The starting design was a 116-residue nanobody directed at a gamma-butyrobetaine hydroxylase-like N-terminal domain-containing protein from Planctomycetota. It sat across two stretches of target strand and their adjoining loops, using all three CDRs. All structures and binding outcomes described here were predicted by computation, and none was measured.

Target sequence: MPTADPTDIFEASPSELGITWKDGHRSVYSLHHLRISCPCATCNDLRGKYGPLVINRDTIRLKGVEPTGRYALQLLWNDGHQTGIYAWEFLREICSCPECAKKGAAKS

Starting nanobody: EVKLVESGGGLVQPGGSLRLSCAASGSSISPYRMGWYRQTPGKQRDLVADIRLLDVTNYGDSVKGRFTISRDNTKNTVYLQMNSLKPEDTAVYYCYGVDLYNNKYWGQGTQVTVSS

Structure prediction before any mutation:
């Protein structure tokens, strides 16, 4: 897999988070996409038991974004959820731009 | 590699105002957290204010309502507007930054003195 080395994180819109990468790639994620993709143990268990997470697309927002260690990003959500630790490599993998969406669709 | 340069400190009377600035340079990796700590002699550094991604702000209890932190569009410069200054605000104010890889950086400090 290509290395996932972020150079910037920015608000692309009120409902979208952006990341620029060292290789020049630019990712824009809807907040809904990020929330339903949460990799924490609780969210994985819920997906296993009940299928895709049910999250209100119109109201989900970030309260905060915190790098954790050198390899990951913690996302703090307005629904009180904060246990999601998103590795940079994971964020690169779930990028939904047209190029990455083709690869992600084939994978999922 | 990130260098933080503070400016704007000085002497001011009680009730007065000052505006501190801190500029980051020397890296292509954006700081995600920038802010200010202050230290009086014999005490540990205390958080004054910081600003994080999505412009999320935090303030120390003793400065809430009097100080306002802000950031320019490039994220490389932060400002601390200090209003209604009190003698107990007298301290060395240090700019503080954290990059996306959690590397931490400190400025050299700027003196703020609130005295009649």
């Amino acid at each position: 897999m290509p290395t996932a080395d972020p150079t910037d994180i920015f608000e692309a819109s009120p409902s979208e988070l952006g990341i620029t990468w060292k290789d020049g790639h630019r990712s824009v994620y809807s907040l809904h996409h990020l929330r339903i993709s949460c990799p924490c143990a609780t969210c994985n268990d819920l997906r296993g038991k009940y299928g895709p997470l049910v999250i209100n697309r119109d109201t989900i927002r970030l309260k905060g974004v915190e790098p954790t260690g050198r390899y990951a990003l913690q996302l703090l959500w307005n629904d009180g959820h904060q246990t999601g630790i998103y590795a940079w490599e994971f964020l690169r993998e779930i990028c939904s731009c047209p190029e990455c969406a083709k690869k992600g669709a084939a994978k999922s | 590699e990130v260098k933080l340069v503070e400016s704007g400190g000085g002497l001011v009377q009680p009730g007065g105002s000052l505006r501190l600035s801190c500029a980051a340079s020397g890296s292509s990796i954006s700081p995600y957290r920038m802010g200010w700590y202050r230290q009086t002699p014999g005490k540990q550094r205390d958080l004054v204010a910081d600003i994080r991604l999505l412009d999320v702000t935090n303030y120390g209890d003793s400065v809430k309502g009097r100080f306002t932190i802000s950031r320019d569009n490039t994220k490389n410069t932060v400002y601390l507007q200090m209003n209604s200054l009190k003698p107990e605000d007298t301290a060395v104010y240090y700019c503080y930054g954290v990059d996306l890889y959690n590397n931490k950086y400190w400025g050299q400090g700027t003196q703020v003195t609130v005295s009649s």

Residues are numbered sequentially along each chain. In CDR1, Ser30 hydrogen-bonded to target Thr7 and Asp8, while Tyr32 lay against target Glu66 and Pro67, hydrogen-bonding to the glutamate. In CDR2, Arg52 formed a salt bridge with target Glu66, and Leu53 and Leu54 covered target Ile9, Glu11, Leu62 and Val65. In CDR3, Leu100 rested on target Pro6 through Ile9, Tyr101 hydrogen-bonded to target Pro6 and Arg70, and Asn103 bonded to the same arginine. Framework Lys75 paired with target Asp8.

Each mutant was compared with its parent, the best design up to that point. Changes were carried forward only where stated.

## Mutant 1: positions 52 and 103

Changing arginine 52 to asparagine and asparagine 103 to tryptophan was expected to hurt greatly. The original residues had engaged target Glu66 and Arg70, respectively. No reliable binding arrangement emerged for the mutant, so disruption of these polar contacts was only a possible cause.

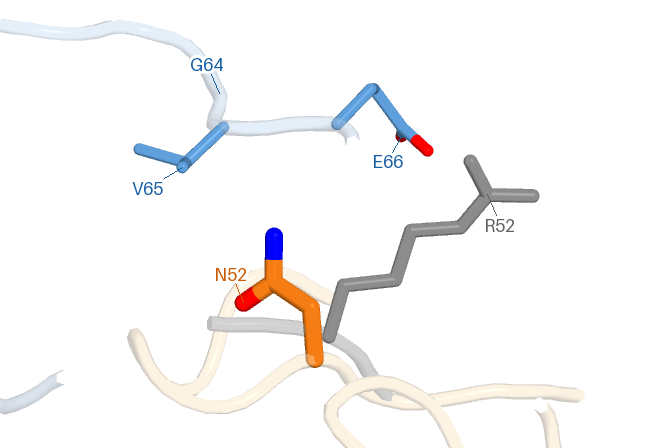
Arginine 52 to asparagine, overlaid on the parent's pose near target Val65 and Glu66, with the old side chain gray, the new one orange and target residues blue. Only one of the repeated predictions is pictured each time, with dashes for its possible hydrogen bonds; only those that persist from model to model count as bonds in the text.

## Mutant 2: positions 30 and 54

Serine 30 to arginine, with leucine 54 to phenylalanine, was expected to hurt. Arg30 exchanged the serine's hydrogen bonds for a salt bridge to target Asp8, while binder Lys75 lost its own, suggesting competition for one carboxylate. Phe54 left target Val65 and reached Glu16 and Leu17.

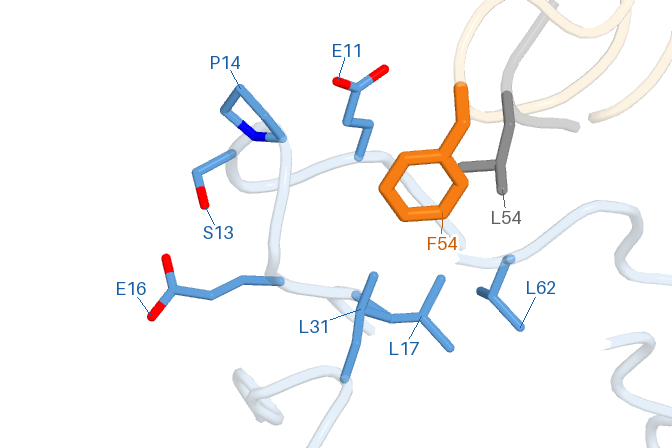
Leucine 54 to phenylalanine beside target Glu11, Glu16, Leu17 and Leu62.

## Mutant 3: positions 32 and 99

Together, tyrosine 32 to serine and aspartate 99 to glutamate were expected to hurt severely. Tyr32 had covered target Glu66 and Pro67, whereas Asp99 in CDR3 had only grazed that proline. Serine probably could not replace the ring's packing, but the mutant's placement was too uncertain to tell.

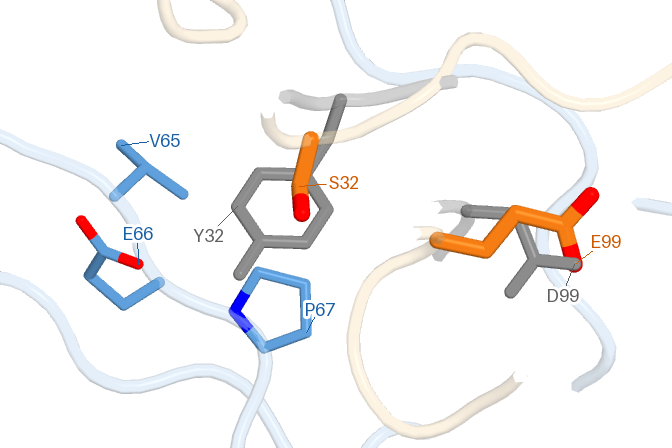
Tyrosine 32 to serine and aspartate 99 to glutamate, overlaid on the parent's pose near target Glu66 and Pro67.

## Mutant 4: positions 30 and 56

This mutant combined serine 30 to glycine with valine 56 to isoleucine, a pairing expected to hurt. Gly30 retained no persistent contact with target Thr7 or Asp8. In CDR2, Ile56 merely brushed target Lys63 and Gly64, apparently offering little compensation.

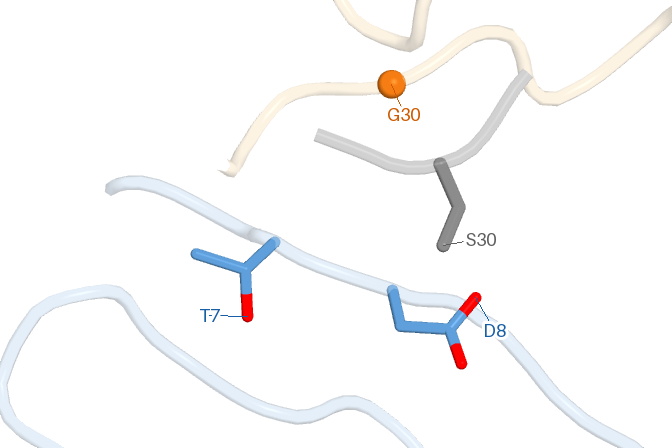
Serine 30 to glycine beside target Thr7 and Asp8.

## Mutant 5: position 103

Asparagine 103 to aspartate was expected to help. The hydrogen bond to target Arg70 became a salt bridge. Aspartate is nearly the same size as asparagine, so it probably added charge attraction without crowding the target loop. This mutant became the parent.

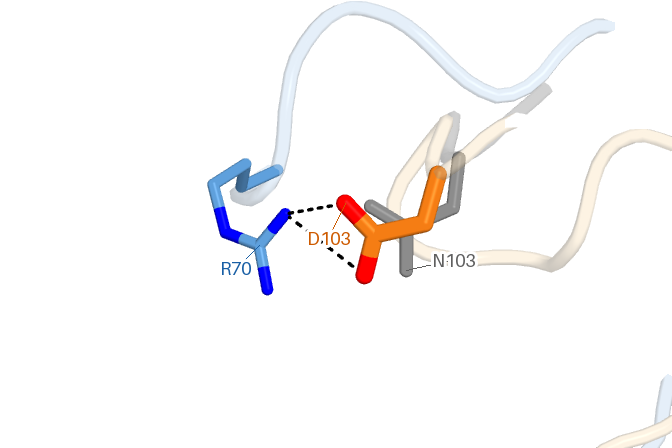
Asparagine 103 to aspartate beside target Arg70.

## Mutant 6: positions 28 and 33

Two CDR1 changes, serine 28 to aspartate and arginine 33 to leucine, were jointly expected to help and were carried forward. Their own contacts did not explain why: residue 28 still skimmed target Thr7, and residue 33 still had no lasting partner. Binder Ser30 gained a hydrogen bond to the target Thr7 backbone, perhaps reflecting a better-seated loop.

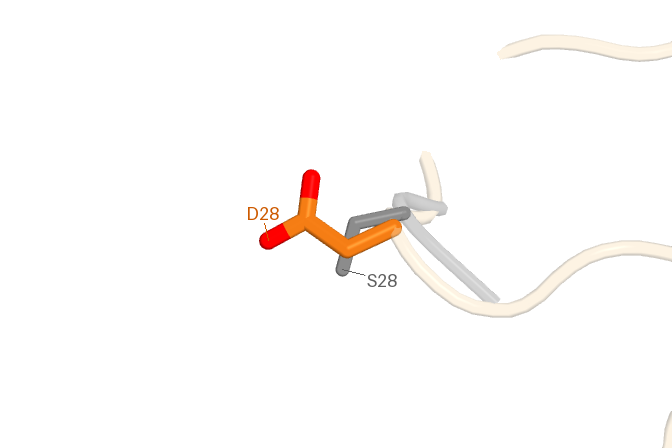
Serine 28 to aspartate, with no target residue near enough to show.

## Mutant 7: positions 32 and 54

Tyrosine 32 to glutamine, combined with leucine 54 to phenylalanine, was expected to hurt badly. Gln32 still met target Pro67, though without an aromatic face. Phe54 moved from target Gly64 and Val65 toward Glu11 and Leu17, a shift like that in mutant 2, suggesting that the ring fitted the leucine's site poorly. Binder Ser30 and Asn102 each lost a hydrogen bond.

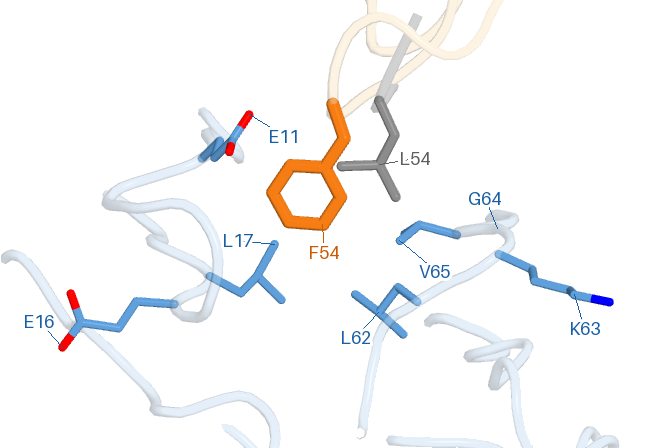
Leucine 54 to phenylalanine among target Glu11, Leu17, Leu62 and Val65.

## Mutant 8: position 30

On its own, serine 30 to glycine was expected to make little difference. Gly30 kept the main-chain hydrogen bond with target Thr7 but lost the serine's other contacts, including those to target Asp8. New packing by binder Ile29 and Tyr32, on target Thr7 and Glu66 respectively, may have balanced the loss. The parent kept serine.

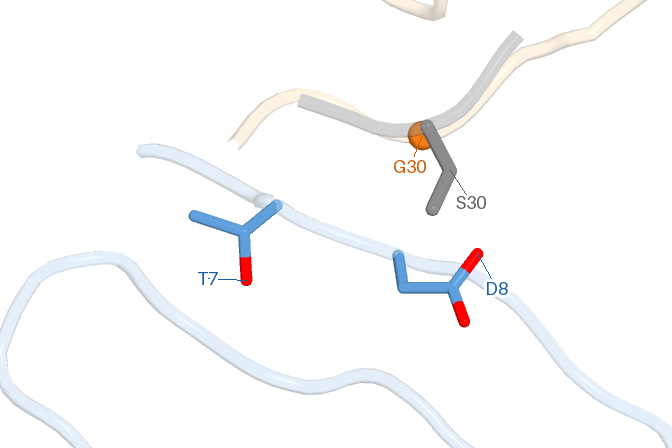
Serine 30 to glycine near target Thr7 and Asp8.

## Mutant 9: positions 32 and 101

Changing tyrosine 32 to proline and tyrosine 101 to phenylalanine was expected to hurt greatly. Pro32 lost hold of target Pro67, and binder Ser30 lost its hydrogen bonds, consistent with proline distorting CDR1. Phe101, lacking the hydroxyl, lay against target Pro6 and Arg70 but hydrogen-bonded to neither. Either change could have been responsible.

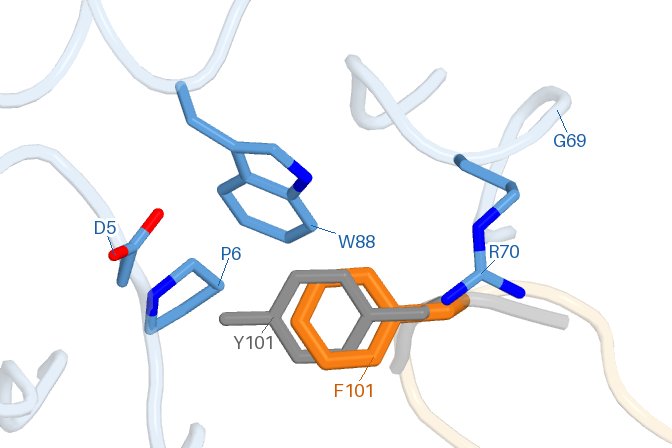
Tyrosine 101 to phenylalanine near target Pro6, Arg70 and Trp88.

## Mutant 10: position 102

Asparagine 102 to leucine, in CDR3, was expected neither to help nor to hurt. A hydrogen bond to the backbone of target Gly69 gave way to packing against target Pro67 and Thr68. The polar and nonpolar contacts seemed to be of similar value, and asparagine stayed.

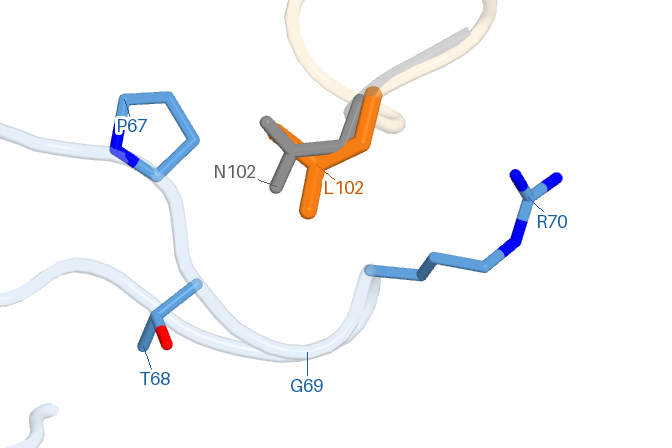
Asparagine 102 to leucine beside target Pro67, Thr68 and Gly69.

## Mutant 11: positions 29 and 100

Isoleucine 29 to lysine and leucine 100 to arginine were together expected to hurt severely. Ile29 had been peripheral, but Leu100 had lain along target Pro6 through Ile9. The mutant could not be placed reliably. A long, charged side chain plausibly suited that partly hydrophobic surface poorly.

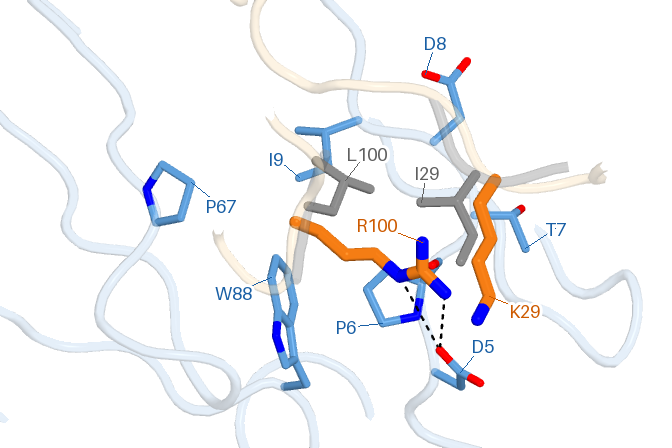
Leucine 100 to arginine and isoleucine 29 to lysine near target Pro6, Thr7, Asp8 and Ile9.

## Mutant 12: positions 56 and 100

Pairing valine 56 to aspartate with leucine 100 to serine was expected to hurt greatly. Asp56 found no stable partner, even though valine had been near target Lys63. Ser100 kept target Pro6 and Ile9 but lost Thr7 and Asp8, and binder Ser30 lost hydrogen bonds there too. Serine was probably too small and polar to fill the site.

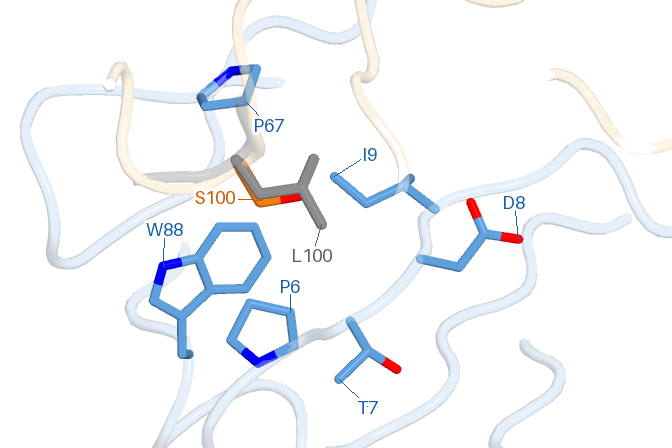
Leucine 100 to serine near target Pro6, Thr7, Asp8 and Ile9.

## Mutant 13: positions 29 and 54

Isoleucine 29 to glutamine, with leucine 54 to isoleucine, left expected binding about the same. Gln29 stayed at the margin near target Pro6 and Thr7, while Ile54 kept target Val65 but lost Leu62 and Gly64. Binder Tyr101 switched a hydrogen bond from target Pro6 to Asp5, and Tyr32 gained packing on target Glu66. Gains and losses apparently cancelled.

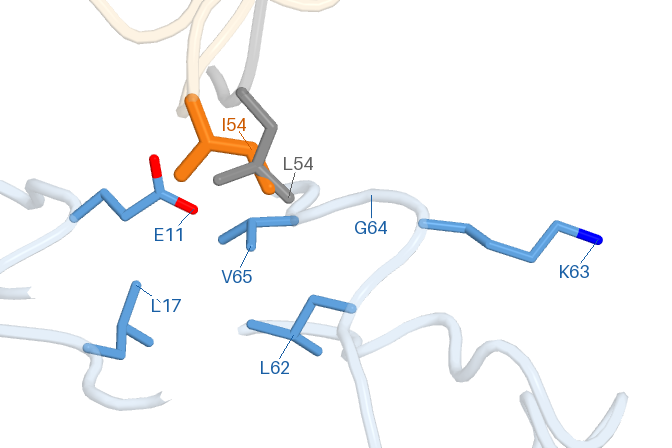
Leucine 54 to isoleucine beside target Leu62, Gly64 and Val65.

## Mutant 14: positions 52 and 101

The combination of arginine 52 to tyrosine and tyrosine 101 to glutamate was expected to hurt badly. It removed both the charge that had paired with target Glu66 and the ring that had rested on target Pro6. The modelled complex was uncertain, and the two effects could not be separated.

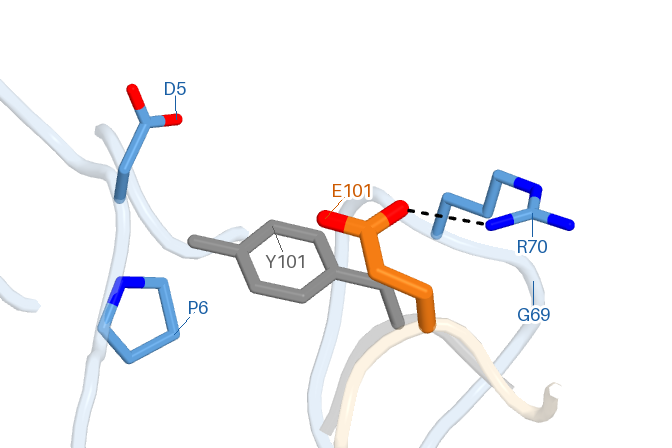
Tyrosine 101 to glutamate near target Asp5, Pro6 and Arg70.

## Mutant 15: positions 54 and 101

Leucine 54 to lysine, alongside tyrosine 101 to tryptophan, was expected to hurt severely. No dependable pose was obtained. Lysine may have brought an unwelcome charge to target Leu62 and Val65, and the bulkier tryptophan may have been unable to reproduce tyrosine's hydrogen bond to the target Pro6 backbone.

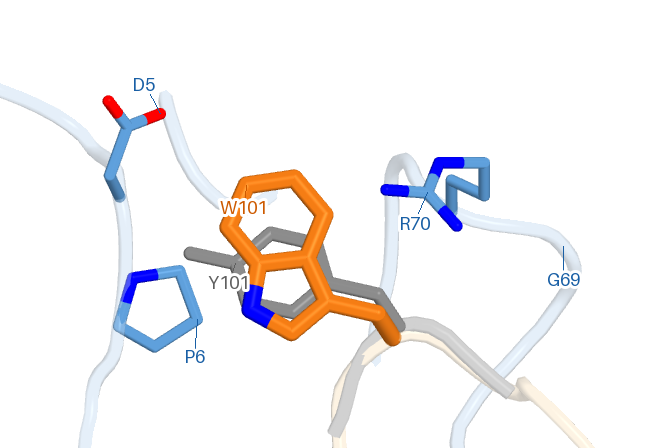
Tyrosine 101 to tryptophan near target Pro6, Gly69 and Arg70.

## Mutant 16: positions 29 and 56

Changing isoleucine 29 to leucine and valine 56 to alanine was expected to hurt. Leu29 settled against target Thr7, while the shorter Ala56 lost its faint contact with target Lys63. The cost may have been indirect, since binder Ser30 released target Asp8 and binder Leu54 released target Leu62.

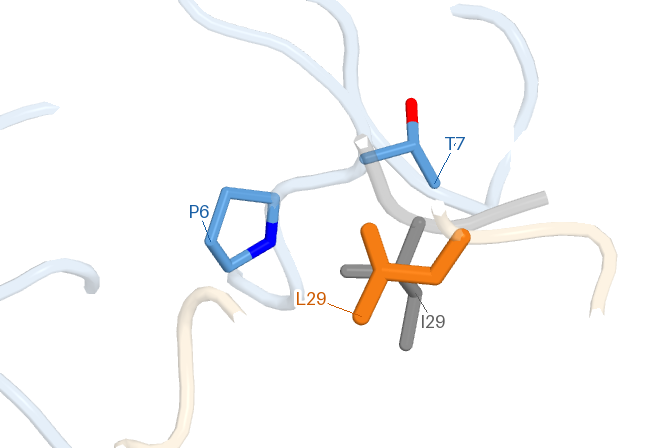
Isoleucine 29 to leucine beside target Pro6 and Thr7.

## Mutant 17: positions 54 and 100

Leucine 54 to isoleucine and leucine 100 to isoleucine were together expected to help, and both entered the parent. Ile54 kept target Leu62, Gly64 and Val65 and added Glu11. Ile100 traded target Asp8 for Pro67, thereby touching both strand segments. Branching closer to the backbone may have improved the fit while preserving size and hydrophobicity, although neither change was tested alone.

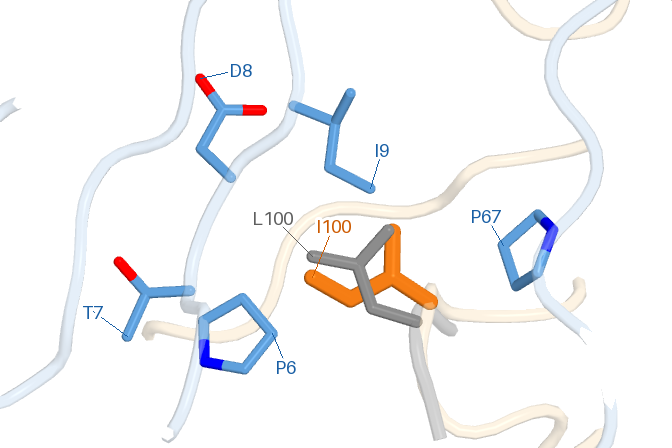
Leucine 100 to isoleucine among target Pro6, Thr7, Ile9 and Pro67.

## Mutant 18: position 30

In this parent, serine 30 to glycine was expected to help, and it was retained. Gly30 preserved the main-chain hydrogen bond with target Thr7 and gave up target Asp8. Binder Leu53 gained packing on target Pro67, while Arg52 lost its salt bridge to target Glu66. Because the same change was neutral in mutant 8, its benefit seemed to depend on the new isoleucines, perhaps by letting the loops settle around them.

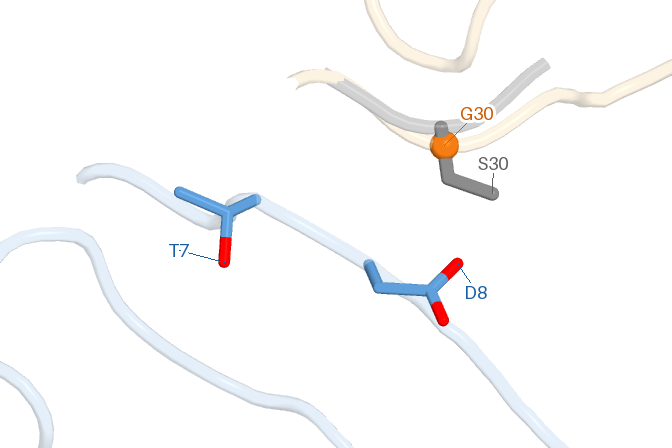
Serine 30 to glycine next to target Thr7 and Asp8.

## Mutant 19: positions 29 and 54

Isoleucine 29 to tyrosine, with isoleucine 54 to valine, was expected to hurt greatly. Tyr29 left target Thr7 for Asp8, Phe10 and Arg26, and binder Gly30 lost its main-chain bond. The smaller Val54 held only target Leu62. Although binder Arg52 regained its salt bridge, the new contacts apparently did not make up for those lost along the strands.

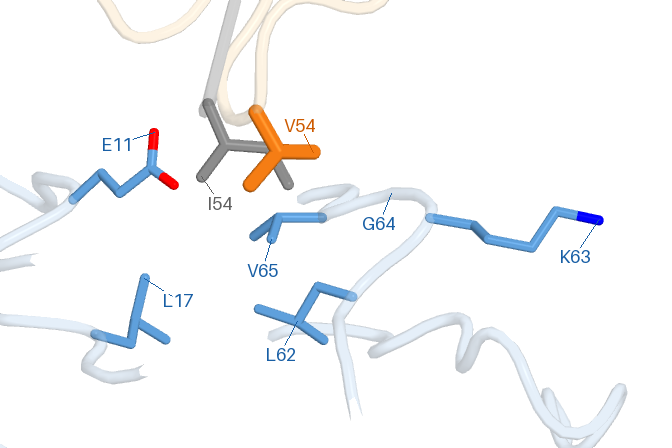
Isoleucine 54 to valine beside target Leu62, Gly64 and Val65.

## The resulting design

Mutant 18 was the best design overall, with predicted binding far better than at the start. It differed from the starting nanobody by Asp28, Gly30, Leu33, Ile54, Ile100 and Asp103.

Final nanobody: EVKLVESGGGLVQPGGSLRLSCAASGSDIGPYLMGWYRQTPGKQRDLVADIRLIDVTNYGDSVKGRFTISRDNTKNTVYLQMNSLKPEDTAVYYCYGVDIYNDKYWGQGTQVTVSS

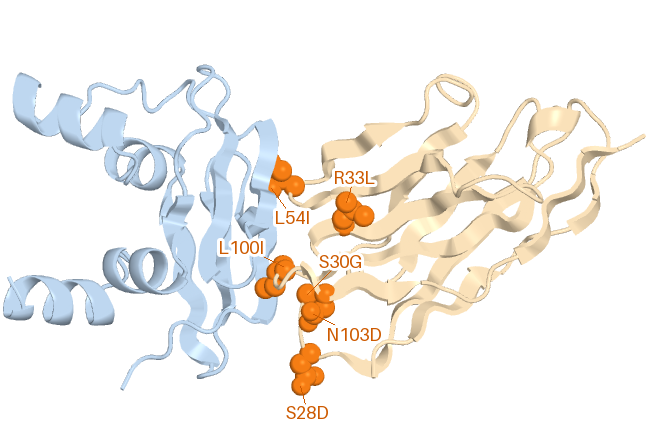
The final complex, with the target pale blue, the binder pale orange and side chains that differ from the start as orange spheres.

The predictions favored medium-sized aliphatic side chains over the target's strands: binder Ile100 on target Pro6 through Ile9, Leu53 on target Ile9, Val65 and Pro67, and Ile54 on target Leu62, Gly64 and Val65. Around them, they favored keeping Tyr32 against target Glu66 and Pro67, and Tyr101 against target Pro6 and Arg70. A short acidic side chain at binder position 103, facing target Arg70, helped on its own, and Lys75, never varied, complemented target Asp8. Binder position 30 was best kept small and bonded through its backbone to target Thr7, with glycine preferred once both isoleucines were present.

The predictions disfavored designs with aromatic, charged or smaller residues at binder position 54, charged or small polar residues at 100, or replacements for Tyr32, Tyr101 or Arg52, although the arginine's salt bridge was itself dispensable. These cautions all came from paired changes and are less certain for any one position. Overall, the predictions favored modest adjustments of shape and charge that preserved hydrophobic packing and hydrogen bonds to the target's backbone.